How does a small protein grip a surface where exposed nonpolar groups lie beside lysines and arginines? Covering nonpolar surface is generally favorable, but stripping water from a charge has a cost. This is the problem posed by a site on UPF0125 protein GAK28_00642 from Rhodanobacteraceae, paired here with an 81-residue minibinder. Every structure and every verdict on binding below comes from computation, not experiment.

Target: MAELSVEVAYAGPEGQVVVALVLPVGATVWDAVTRALPGLPAGVEPDPGRLGVFSKKVAADRPLEEGDRVEIYRALILDPMEARRRRASREG

Starting binder: SFTPEDALEILKNGYPDKAGEIQKSFNLIIGDPEIKKEFSDKTADAYNDFMNGEVDEGEFISRLAIPLFIMTKKAKKKAAQ

Each design mutates the parent, meaning the best binder so far.

What happens with G58Y and A65F, both in helix 4? Binder G58 grazes target R74, A75 and L76, while A65 rests on target A11.

Prediction: The design ranks lower. Y58 lies against target R74 and L76, and F65 covers target A11, G12 and Q16, but contacts vanish elsewhere, including the salt bridge from binder D49 to target K56. The added bulk may shift the fit.

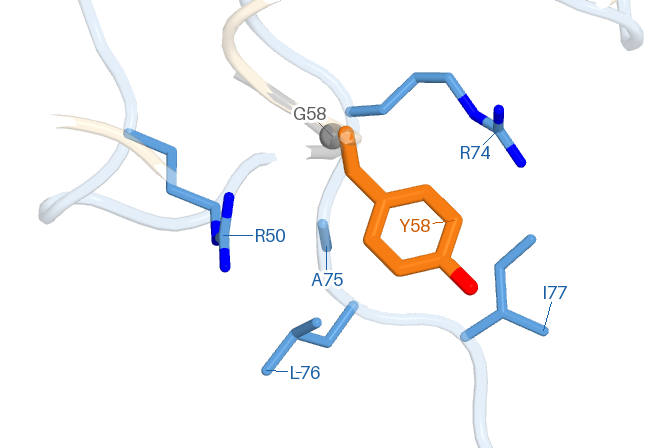
G58Y near target R74, A75 and L76, with the old side chain gray, the new one orange and target residues blue. These views use one predicted model apiece and draw its polar contacts as dashes; the discussion ignores those that don't recur across predictions.

How do E57K and E59H fare in the same helix? Binder E57 touches target L76, and E59 lies against target R50, K57 and Y73, forming a salt bridge with the lysine.

Prediction: This is a far poorer predicted binder. The new lysine finds no steady partner, and H59 hydrogen-bonds to target Y73 but lacks the salt bridge. Removing acids beside a basic patch probably hurts, though the two effects cannot be separated.

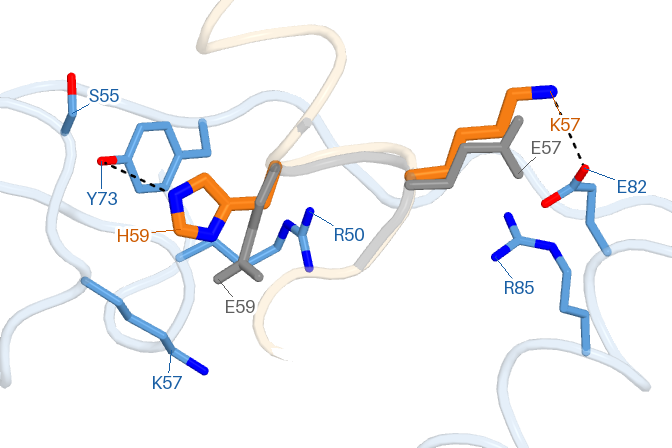
E59H and E57K near target R50, K57 and Y73, with the old binder overlaid on the new pose.

What about Y15G with E59L? Besides replacing the same glutamate, this removes a loop tyrosine that contacts target G12 and P13 and hydrogen-bonds to target R74.

Prediction: The pair ranks lower. G15 makes no lasting contact, and L59 keeps the glutamate's neighbors without pairing charges. Either loss could be responsible.

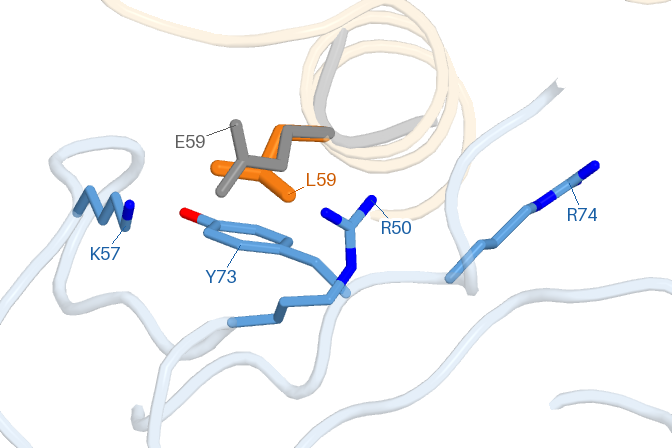
E59L near target R50, K57 and Y73, with the old binder overlaid on the new pose.

What does K73L do in helix 4, where the binder's lysine only brushes target V18?

Prediction: The rank is about unchanged, and the parent stays. Leucine also just brushes that valine, probably burying too little surface to matter.

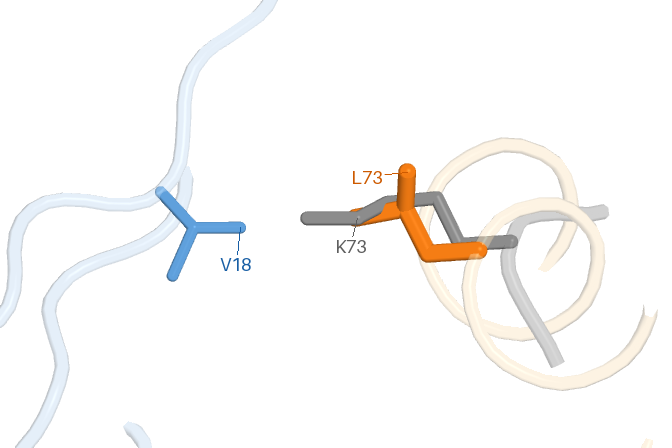
K73L beside target V18.

And K18F with I70S? Binder K18, in a loop, skims target G12, P13 and G15, while I70 in helix 4 leans on target R69.

Prediction: The design ranks far lower. It cannot be placed on the target with confidence, so there are no reliable contacts to explain the drop.

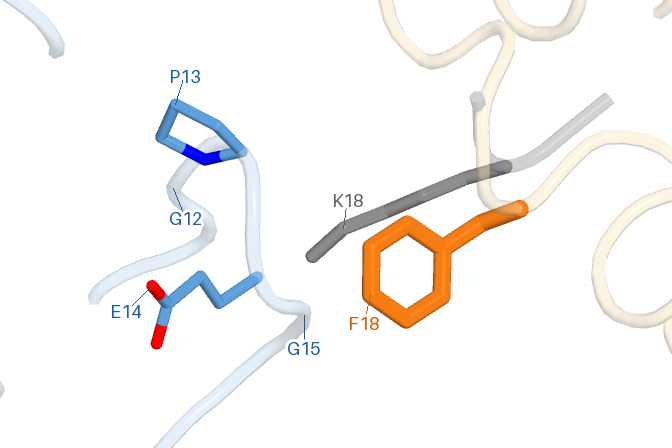
K18F near target G12, P13, E14 and G15.

What follows from E59A alone, shortening the side chain that meets target R50, K57 and Y73?

Prediction: Alanine gives a poorer predicted binder. It reaches only target Y73, and the salt bridge is gone. This single mutation suggests that the glutamate's charge, reach or both matter.

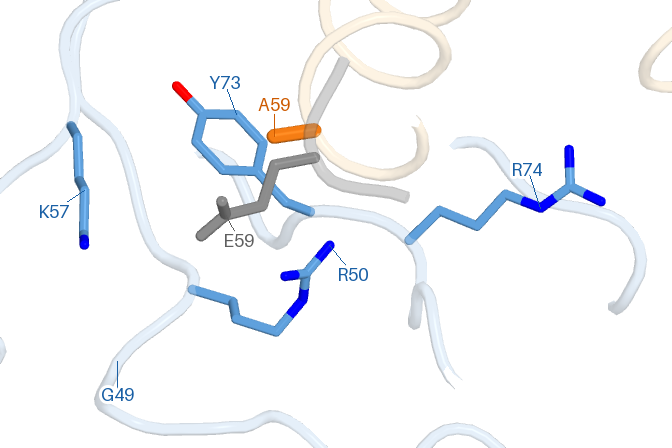
E59A among target R50, K57 and Y73.

How does D45Q play out in helix 3, where the aspartate lightly touches target K56?

Prediction: It ranks lower. Q45 has no stable contact, and binder D49 loses its salt bridge to target K56. Even a peripheral acid may help keep that lysine engaged.

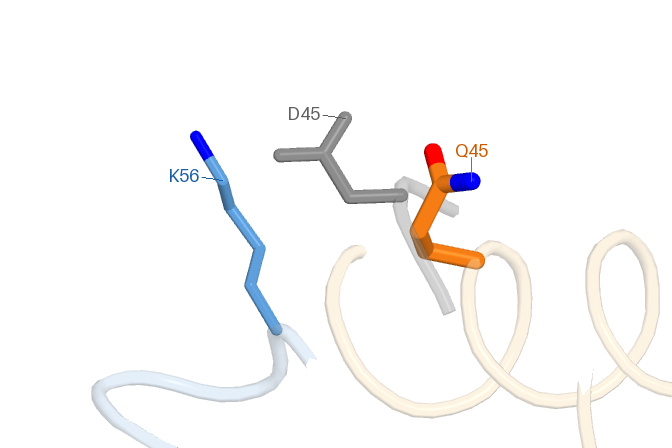
D45Q beside target K56.

Where do Y15R and P67Q lead? Binder Y15 meets target G12, P13 and R74, while P67 in helix 4 grazes target S55.

Prediction: The design ranks about level with the parent and is not kept. R15 only skims target P13, whereas Q67 hydrogen-bonds to target R69 and E71. Gains and losses may cancel.

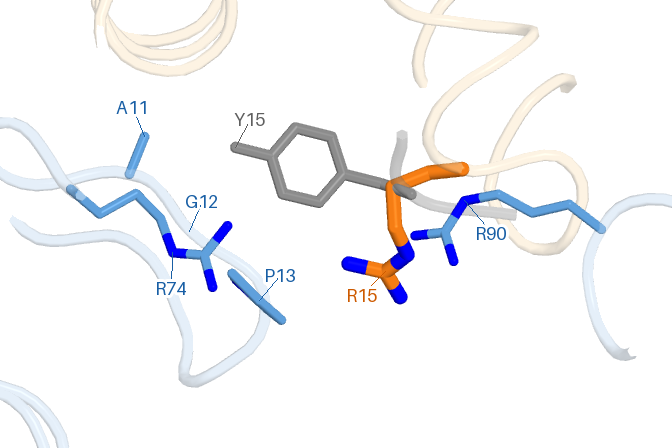
Y15R near target G12, P13 and R74.

What of R63I in helix 4? The arginine hydrogen-bonds to the backbone of target S55, rests on target Y73 and sits near target K56.

Prediction: This is a better predicted binder, and it becomes the parent. I63 fits against target S55 and Y73, and new salt bridges join binder D45 to target K56 and binder E59 to target R50. Relief from repulsion between positive charges likely outweighs the lost hydrogen bond.

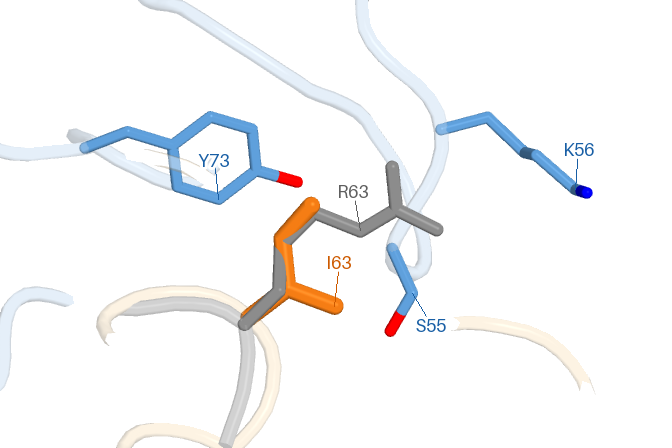
R63I beside target S55, K56 and Y73.

What does Y15M bring? In this parent the tyrosine still contacts target G12, P13 and R74, though without its hydrogen bond.

Prediction: The design ranks higher, so M15 is carried forward with I63. Methionine retains target G12 and P13, while binder K18 gains a hydrogen bond to target Q16 and binder I70 reaches target V18. A flexible nonpolar chain may let the interface settle more comfortably.

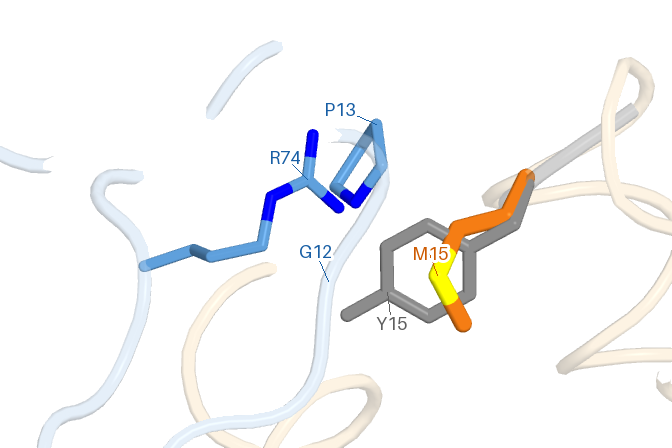
Y15M near target G12, P13 and R74, with the old binder overlaid on the new pose.

How about K18I, replacing a lysine that now touches target P13 and hydrogen-bonds to target Q16?

Prediction: The rank hardly moves, and the parent stays. I18 keeps only the proline contact, suggesting that the hydrogen bond is worth little.

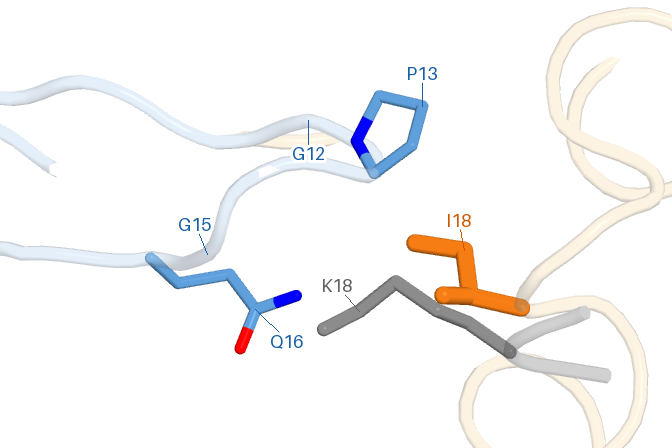
K18I near target P13 and Q16.

What happens with E59Y, where the glutamate lies on target Y73 and bridges to both target R50 and K57?

Prediction: A far poorer predicted binder results. Y59 touches the same residues but makes neither salt bridge, and binder D45 loses its bridge to target K56. Packing apparently cannot replace negative charge here.

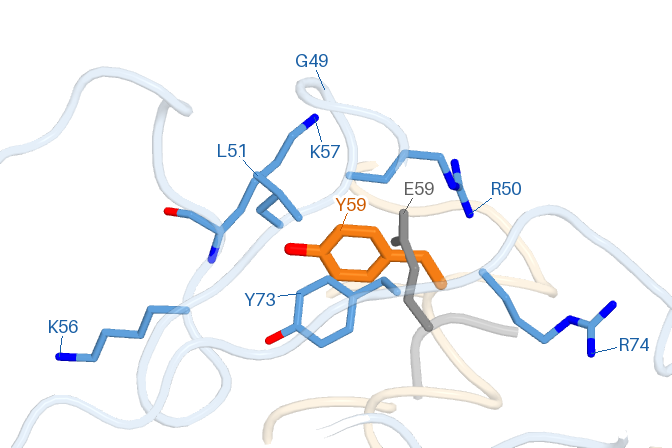
E59Y among target R50, K56, K57 and Y73.

What do M15V and K18N do to the binder's loop? M15 contacts target G12 and P13, and K18 engages target P13 and Q16.

Prediction: Together they rank lower. V15 holds only target P13, and N18 scarcely reaches target G12 and P13. The shorter chains probably cover this turn less well, though neither is tested alone.

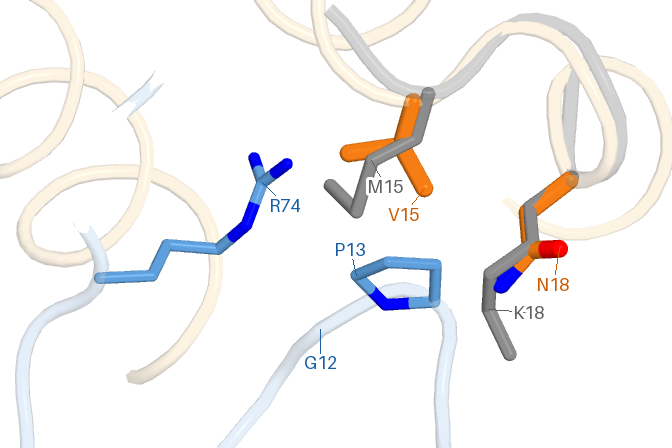
K18N and M15V near target G12, P13 and R74, with the old binder overlaid on the new pose.

And F69V in helix 4, whose ring spans target strand residues Q16, V17 and V18?

Prediction: The design ranks about the same, and the parent is retained. V69 touches only target Q16. The contacts do not explain why losing so much packing costs so little.

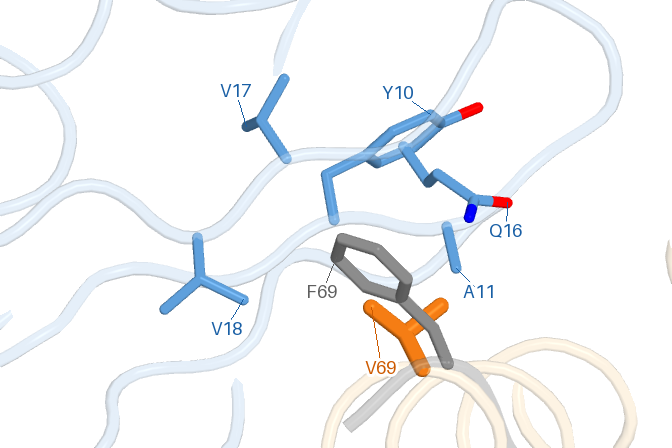
F69V beside target Q16, V17 and V18.

How do E21L and P67I fare? Binder E21 in helix 2 hydrogen-bonds to target Q16, while P67 has no steady contact in this parent.

Prediction: The pair ranks higher and becomes the new parent. L21 merely brushes target Q16, and I67 target S55, so direct contacts explain little. Replacing proline may steady helix 4, and binder K42 no longer sits near the like charge of target R69, but neither mutation can claim the credit alone.

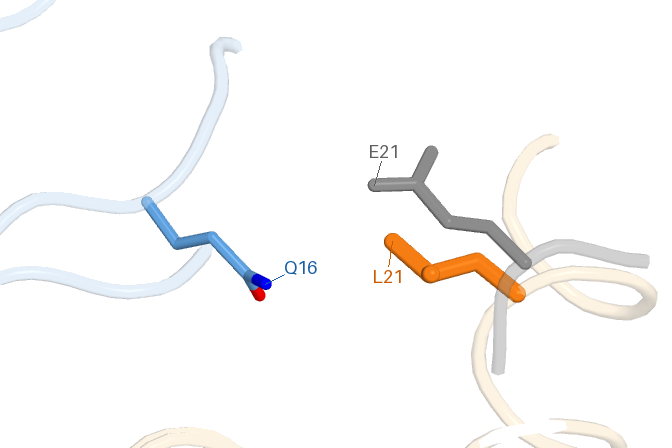
E21L beside target Q16.

What comes of I67E and I70E, where the isoleucines respectively graze target S55 and lean on target R69?

Prediction: The design is a poorer predicted binder. Both glutamates form salt bridges with target R69, but E70 also approaches the negative target E7, and binder F69 slips off target V17 and V18. Repulsion, lost packing and the cost of dehydrating acids may outweigh the new bridges.

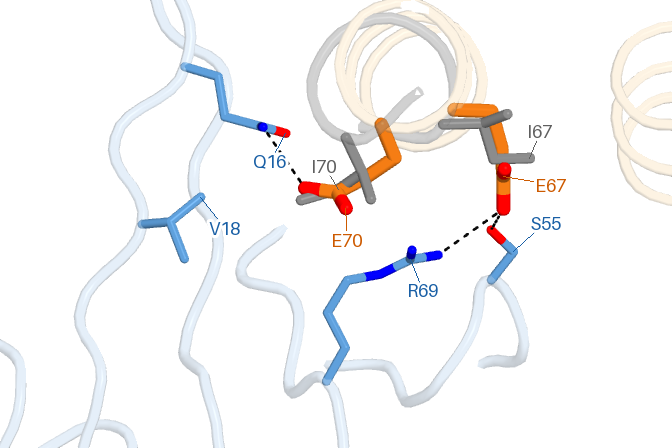
I70E and I67E near target Q16, V18, S55 and R69.

The best design overall carries Y15M, E21L, R63I and P67I. It ranks far higher than the start, and its interface is predicted with confidence.

Final binder: SFTPEDALEILKNGMPDKAGLIQKSFNLIIGDPEIKKEFSDKTADAYNDFMNGEVDEGEFISILAIILFIMTKKAKKKAAQ

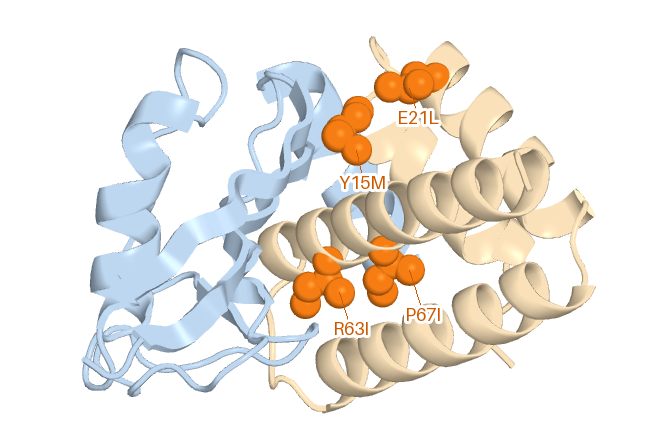
The final complex, with the target pale blue, the binder pale orange and side chains that differ from the start as orange spheres.

So what does this target want? The predictions favor acids facing its basic loop. Binder E59, paired with target R50 and K57, is the clearest case, since every design replacing it ranks lower. Binder D45 and D49 pair with target K56, binder D56 with target R50, and binder E57 reaches further along to target R86.

Beside these charges, the predictions favor nonpolar packing. Binder I63 meets target S55 and Y73, and binder A65, I66, F69 and I70 cover the target's strands, although position 69 tolerates valine. Binder S62 adds a hydrogen bond to the backbone of target R74. Methionine suits binder position 15 against target G12 and P13, and binder L21 and I67 are favored as a pair.

The things to avoid are a neutral residue at binder position 59, glutamine at 45, arginine at 63, shortening 15 and 18 together, and acids at both 67 and 70. A nearby target arginine is not reason enough to add an acid, because the rest of its surroundings must suit the charge too.